The target is a carboxypeptidase regulatory-like domain-containing protein from Cytophagales.

Target sequence: MNTNPSVITGSVCTADKQPVAEARVYFVAGPVALPDITTLTDSAGKFSLSAPVDGTYQIGCTVDGFEPATASVAITKGENAQLEISLKR

Starting nanobody, numbered sequentially rather than by an antibody scheme: QVQLQESGGGLVEAGGSLRLSCLGSGLISRFDFVGWFRQAPGKEREFVASIVVRGGSANYADSVKGRFTISRDNAKNTVYLQMSSLKPEDTAVYYCAGIDKFEPRVWGQGTQVTVSS

All structures and binding effects here are computational predictions, with no experimental measurement behind them.

## Variant 1

For p.Asp32Ile + p.Phe33Tyr + p.Phe102Val, the predicted effect is negative relative to the starting nanobody, the initial running best. In that design, CDR1 residue Phe33 lies against target Tyr26, Val28, Gly60, Pro68, Ala69 and Thr70. Its neighbor Asp32 touches target Pro68, and Phe102 in CDR3 meets target Arg24. Tyrosine's hydroxyl may be hard to accommodate in this largely nonpolar patch, but the variant cannot be placed reliably, so its contacts are unknown.

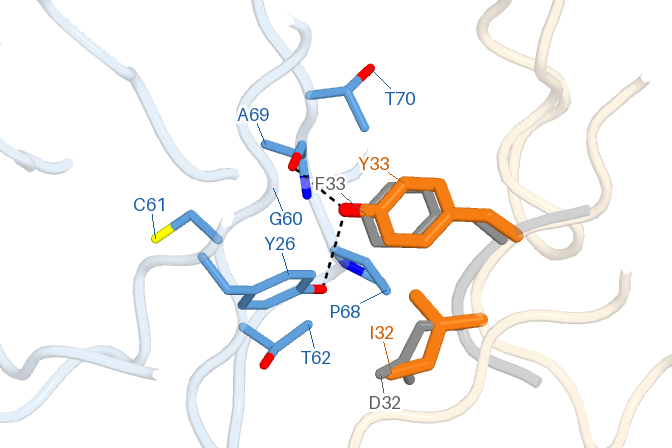
Substitutions p.Phe33Tyr and p.Asp32Ile near target Tyr26, Pro68 and Thr70, with old side chains gray, new ones orange and target residues blue. Throughout, dashed lines are the polar contacts of just the one model drawn; the discussion ignores those that don't recur across predictions.

## Variant 2

The combination p.Asp32Val + p.Phe33Ser + p.Phe102Gln is also computed to be unfavorable, and yields no dependable binding geometry. Serine is too small to cover the target surface beneath the binder's Phe33 ring. That is a plausible cost, though inseparable from the other two changes.

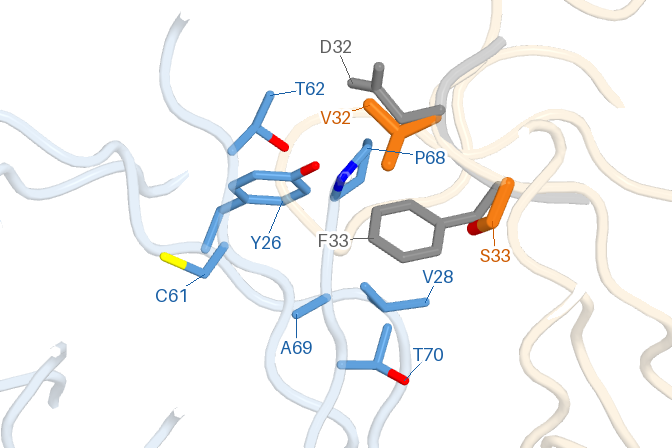
Substitutions p.Phe33Ser and p.Asp32Val, overlaid on the earlier pose near target Tyr26, Val28 and Pro68.

## Variant 3

With p.Phe33Leu + p.Val52Arg + p.Lys101Arg, the design is inferior by the score. Previously, Val52 in CDR2 rests on target Pro68, and Lys101 in CDR3 lies along target Arg24, Tyr26 and Thr62. The new arrangement is uncertain. Leucine lacks phenylalanine's flat face, while arginine at 52 brings bulk and charge to a nonpolar contact; either could matter.

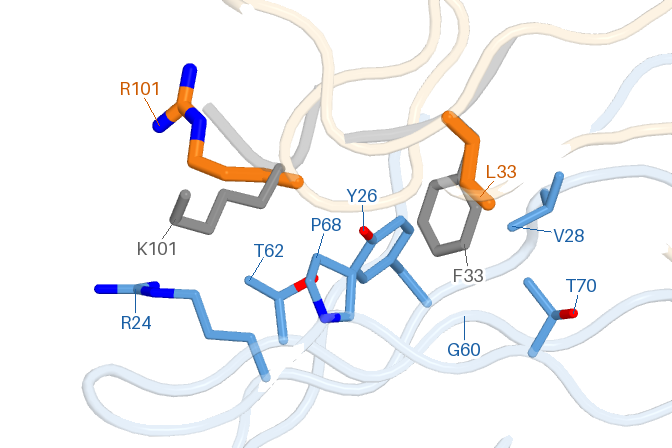
Substitutions p.Phe33Leu and p.Lys101Arg, overlaid on the earlier pose near target Arg24, Tyr26 and Val28.

## Variant 4

Changing CDR3 through p.Lys101Trp + p.Phe102Glu + p.Arg105Ile is predicted to be deleterious. Binder Arg105 originally hydrogen-bonds to the backbone of target Phe27 and Val28, which an isoleucine side chain cannot do. Glutamate also replaces the ring beside target Arg24. No trustworthy complex emerges, and the blame cannot be assigned to one substitution.

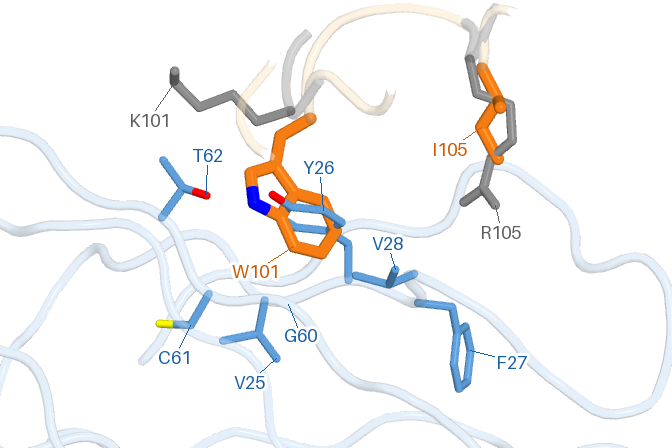
Substitutions p.Lys101Trp and p.Arg105Ile, overlaid on the earlier pose near target Tyr26, Phe27 and Val28.

## Variant 5

On its own, p.Ile99Leu has a negative predicted effect. Ile99, in CDR3, only grazes target Tyr26 and Val28, yet exchanging it for its isomer leaves the docking uncertain. Such light contacts do not explain the result; isoleucine's branching close to the backbone may help shape the loop.

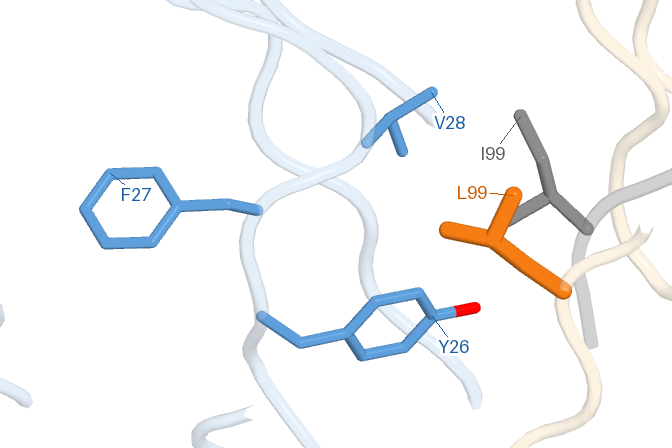
Substitution p.Ile99Leu beside target Tyr26, Phe27 and Val28.

## Variant 6

The single substitution p.Asp32Glu is computed to be unfavorable. It keeps the charge of the CDR1 residue next to target Pro68 and adds one methylene, but the binder's position becomes unclear. Side-chain length appears to matter here. The starting design remains the running best.

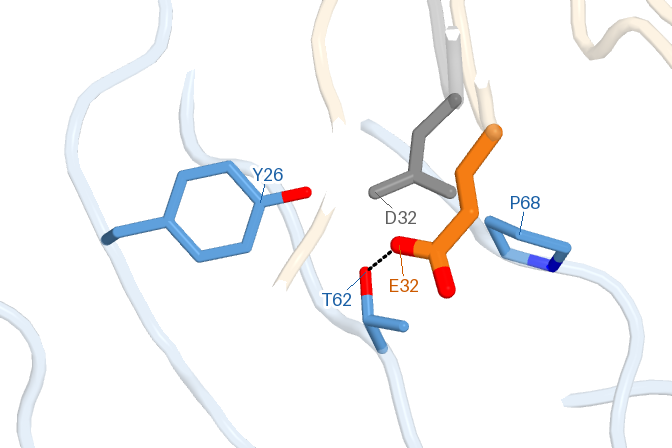
Substitution p.Asp32Glu near target Tyr26, Thr62 and Pro68.

## Variant 7

Together, p.Val52Ile + p.Gly55Arg + p.Lys101Trp are predicted to be strongly beneficial, and all three are carried into the new running best. Binder Ile52 keeps the contact with target Pro68. In CDR2, where Gly55 hardly reached target Glu67, arginine now lies against it and forms a salt bridge. Trp101 retains lysine's contacts with target Arg24, Tyr26 and Thr62, and adds a backbone hydrogen bond with target Thr38.

Elsewhere, binder Asp32 and Ser50 gain hydrogen bonds to target Thr62 and Gln58, respectively. Binder Ile99 settles against target Tyr26, while Phe102 leaves target Arg24. A broad, uncharged ring may suit the target's arginine and tyrosine better than lysine does. Still, tryptophan cannot take sole credit, and it was also present in the unfavorable Variant 4.

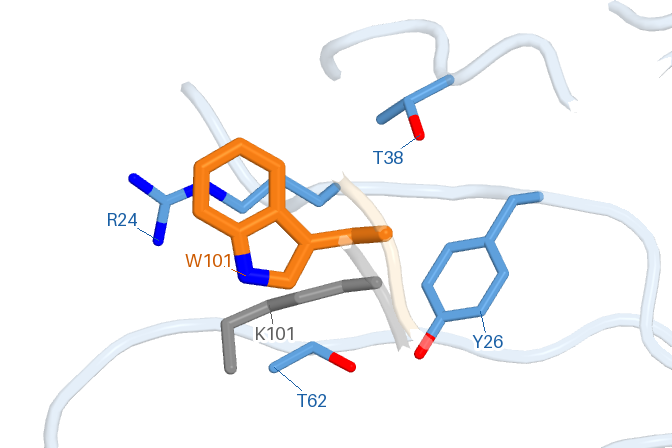
Substitution p.Lys101Trp among target Arg24, Tyr26, Thr38 and Thr62.

## Variant 8

Next, p.Trp101Tyr + p.Phe102Met + p.Arg105Ile proves far inferior by the score. In the running best, binder Arg105 engages the backbone of target Phe27 and Val28, and also makes a salt bridge and a backbone hydrogen bond with target Asp36. Isoleucine offers neither charge nor side-chain donors, and tyrosine shrinks the ring at 101. These are likelier costs than replacing Phe102, which has no stable contact, but the variant's placement is too uncertain to check.

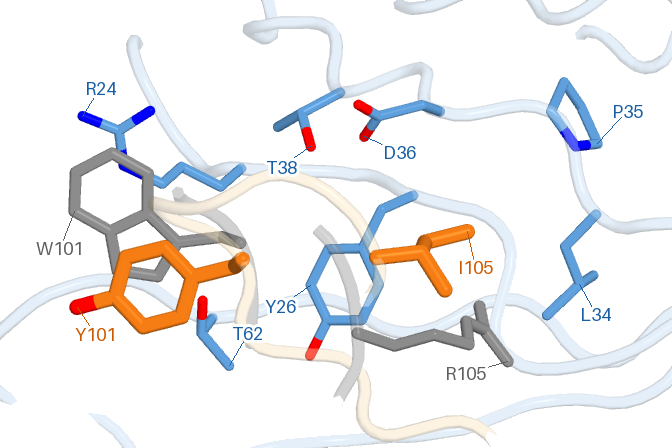
Substitutions p.Trp101Tyr and p.Arg105Ile near target Arg24, Tyr26 and Asp36.

## Variant 9

The predicted effect of p.Arg55Asn is positive, and this variant becomes the running best. The CDR2 residue trades its salt bridge and packing with target Glu67 for a hydrogen bond. Binder Phe33 gains contact with target Thr62, Arg54 with target Pro68, and Ile99 with target Val28. Meanwhile, target Thr62 loses its hydrogen bond to Asp32 and its contact with Trp101.

The shorter polar side chain may let the loops seat more snugly. Because this change is isolated, it shows that the predicted advantage over the start does not require a salt bridge at 55.

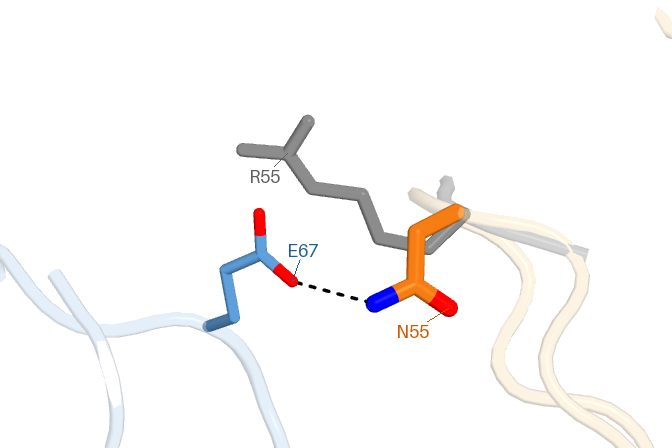
Substitution p.Arg55Asn beside target Glu67.

## Variant 10

The set p.Asp32Leu + p.Arg54Lys + p.Asp100Arg is computed to be highly unfavorable, with no reliable complex. Binder Asp32 by now hydrogen-bonds to target Tyr26 and touches Thr62; leucine's side chain cannot accept that bond. Lysine keeps the charge of CDR2 Arg54 but lacks its flat tip, which may help it lie against target Glu67 and Pro68. The charge reversal at CDR3 position 100, marginally in contact with target Tyr26, could contribute too.

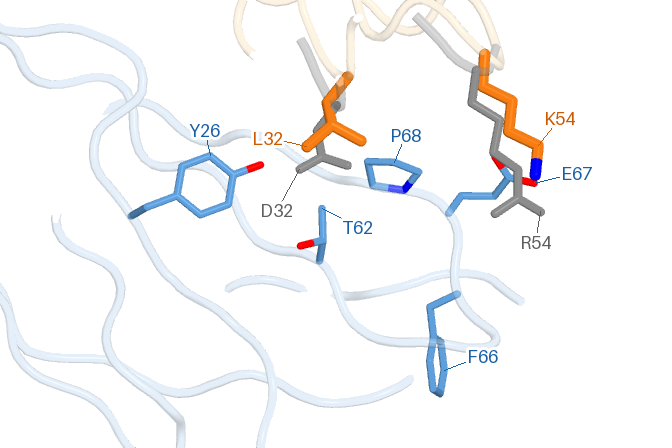
Substitutions p.Asp32Leu and p.Arg54Lys near target Tyr26, Thr62, Glu67 and Pro68.

## Variant 11

For p.Asn55Ala + p.Asn59Asp + p.Ile99Val, the predicted effect is strongly negative. Binder Ala55 loses the hydrogen bond to target Glu67 and scarcely reaches it. In CDR2, Asn59 hydrogen-bonded to target Thr70, whereas aspartate bonds to and rests against target Gln58. The smaller Val99 keeps target Tyr26 but loses Val28.

Three other binder residues give up packing: Phe33 with target Thr62, Arg54 with Glu67, and Arg105 with Asp36. The interface seems to loosen in several places, with one new hydrogen bond insufficient to compensate.

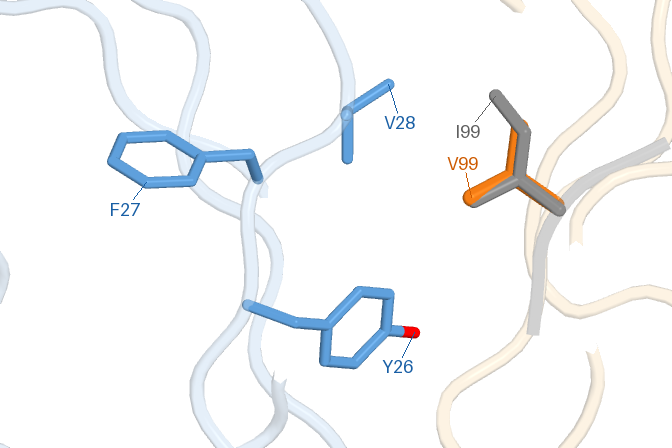
Substitution p.Ile99Val beside target Tyr26, Phe27 and Val28.

## Variant 12

Alone, p.Ile99Glu is predicted to be severely deleterious. It puts a carboxylate where binder Ile99 lay against target Tyr26 and Val28, and the docking becomes unreliable. Burying a charge there is probably costly. Since leucine also fared poorly in the starting design, shape seems to count alongside hydrophobicity.

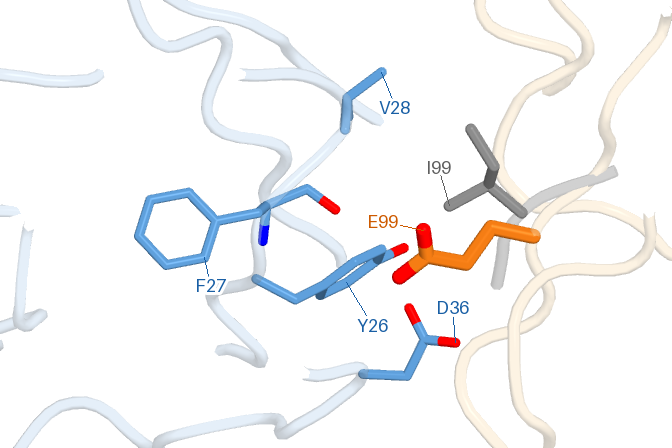
Substitution p.Ile99Glu, overlaid on the earlier pose near target Tyr26, Val28 and Asp36.

## Variant 13

The design carrying p.Phe33Tyr + p.Trp101Lys + p.Arg105Pro is markedly inferior by the score. It adds a hydroxyl to the binder's most widely contacting ring and restores a positive charge beside target Arg24. Proline at 105 removes the charge paired with target Asp36 and constrains the backbone. Without a credible model of the complex, any of these could be responsible.

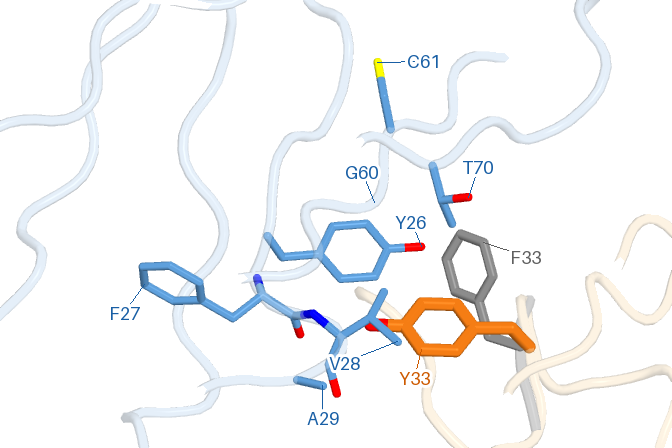
Substitution p.Phe33Tyr, overlaid on the earlier pose near target Tyr26, Val28, Gly60 and Thr70.

## Variant 14

A large negative effect is predicted for p.Ser50Arg + p.Arg54Ile + p.Ile99Val. Ser50, in CDR2, only brushes target Val28, and there may be no room for arginine. Isoleucine at 54 removes a positive charge beside target Glu67, while valine shortens the side chain facing target Tyr26 and Val28. The resulting contacts cannot be determined.

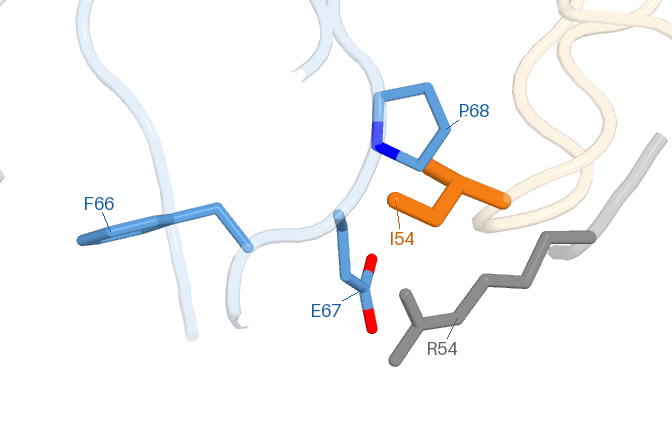
Substitution p.Arg54Ile, overlaid on the earlier pose near target Phe66, Glu67 and Pro68.

## Variant 15

Combining p.Arg54Lys + p.Ile99Val + p.Trp101Leu is computed to be very unfavorable, and leaves the binding mode unresolved. Each change preserves charge or hydrophobic character while reducing size. Binder residues 99 and 101 both touch target Tyr26 in the running best, so shrinking them together may leave that ring poorly covered.

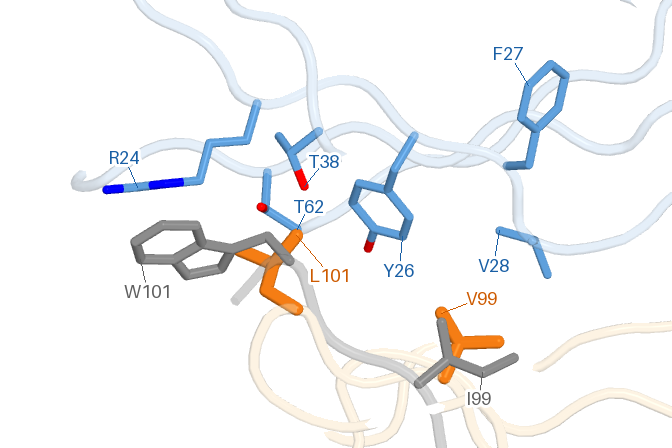
Substitutions p.Trp101Leu and p.Ile99Val near target Arg24, Tyr26 and Val28.

## Variant 16

With p.Ser50Thr + p.Asn59Tyr + p.Arg105His, the prediction is strongly deleterious. Threonine adds a methyl near target Val28, and tyrosine replaces the compact amide bonded to target Thr70. Histidine is shorter than arginine and mostly neutral, so it probably cannot engage both target Asp36 and the Phe27–Val28 backbone. The variant has no well-defined placement to test these ideas against.

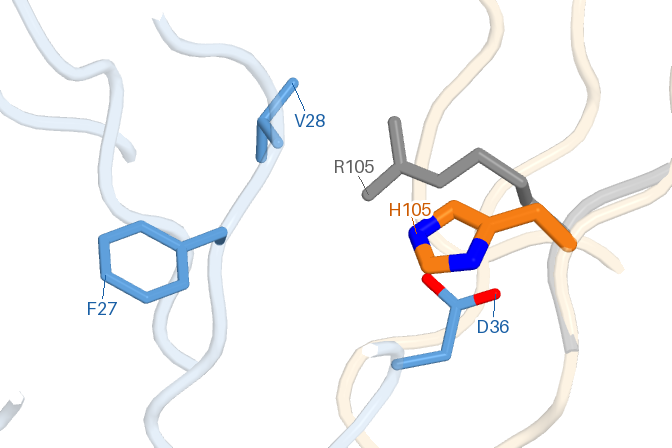
Substitution p.Arg105His, overlaid on the earlier pose near target Phe27, Val28 and Asp36.

## Variant 17

The trio p.Phe33Tyr + p.Asp100Ser + p.Trp101Lys is far inferior by the score, again without a dependable complex. Binder Asp100 only skims target Tyr26, whereas both aromatic residues lie against it. The changes at 33 and 101 recur from Variant 13, this time with Arg105 intact, which strengthens suspicion of that pair without separating them.

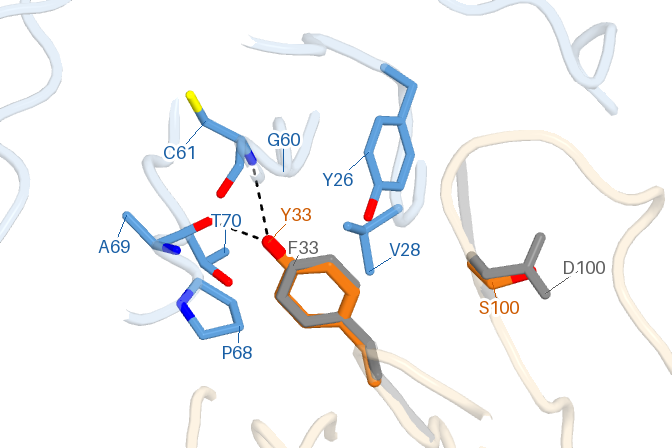
Substitutions p.Phe33Tyr and p.Asp100Ser near target Tyr26, Val28 and Pro68.

## Variant 18

By itself, p.Arg105Tyr is predicted to be highly deleterious, and the binder can no longer be positioned with confidence. Tyrosine is large and can hydrogen-bond, but lacks the charge and multiple donors with which arginine engages target Asp36, Phe27 and Val28. This isolated change supports a specific need for arginine, consistent with the variants carrying isoleucine, proline or histidine here.

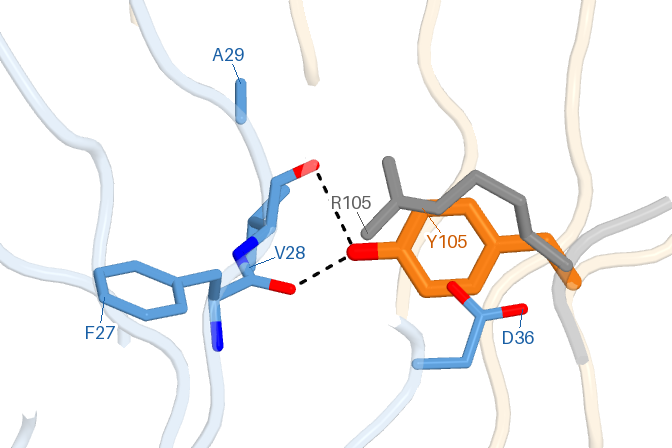
Substitution p.Arg105Tyr, overlaid on the earlier pose near target Phe27, Val28 and Asp36.

## What the predictions favor

The best design overall is Variant 9, which differs from the start by p.Val52Ile + p.Gly55Asn + p.Lys101Trp. It is far superior by the score, and its interface is predicted with confidence.

Its sequence: QVQLQESGGGLVEAGGSLRLSCLGSGLISRFDFVGWFRQAPGKEREFVASIIVRNGSANYADSVKGRFTISRDNAKNTVYLQMSSLKPEDTAVYYCAGIDWFEPRVWGQGTQVTVSS

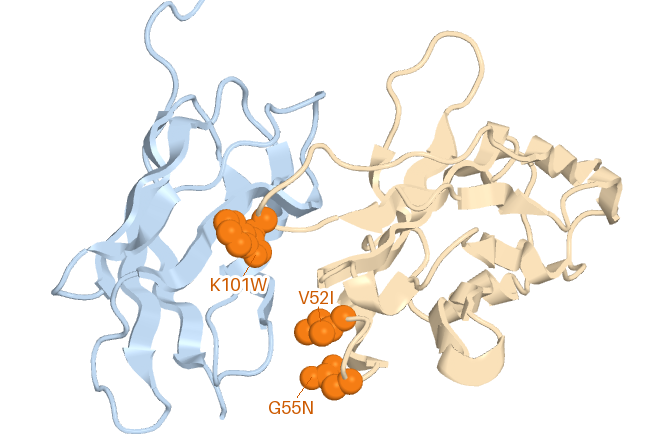
The final complex, with the target pale blue, the binder pale orange and side chains differing from the start as orange spheres.

The predictions favor closely fitted hydrophobic side chains over the target's strands. Binder Phe33 spans target Tyr26, Val28, Gly60, Thr62 and Pro68 through Thr70. Ile99 covers target Tyr26 and Val28, Trp101 meets Arg24 and Tyr26, and Ile52 rests on Pro68. The binder's framework residues Phe37 and Phe47, never varied, both contact target Ala29, with Phe47 also reaching Gln58.

Around this core, the favored polar residues are binder Arg105 for target Asp36 and the Phe27–Val28 backbone, Asp32 for Tyr26, Asn59 for Thr70, and Arg54 and Asn55 for Glu67. Single substitutions support the choices at 32, 55, 99 and 105; evidence at the other varied positions comes only from combinations.

The predictions argue against removing arginine at 105, placing a negative charge at 99 and, less directly, altering the rings at 33 and 101. They also caution against assuming that similar side chains are interchangeable, or that a salt bridge must beat a compact hydrogen-bonding partner.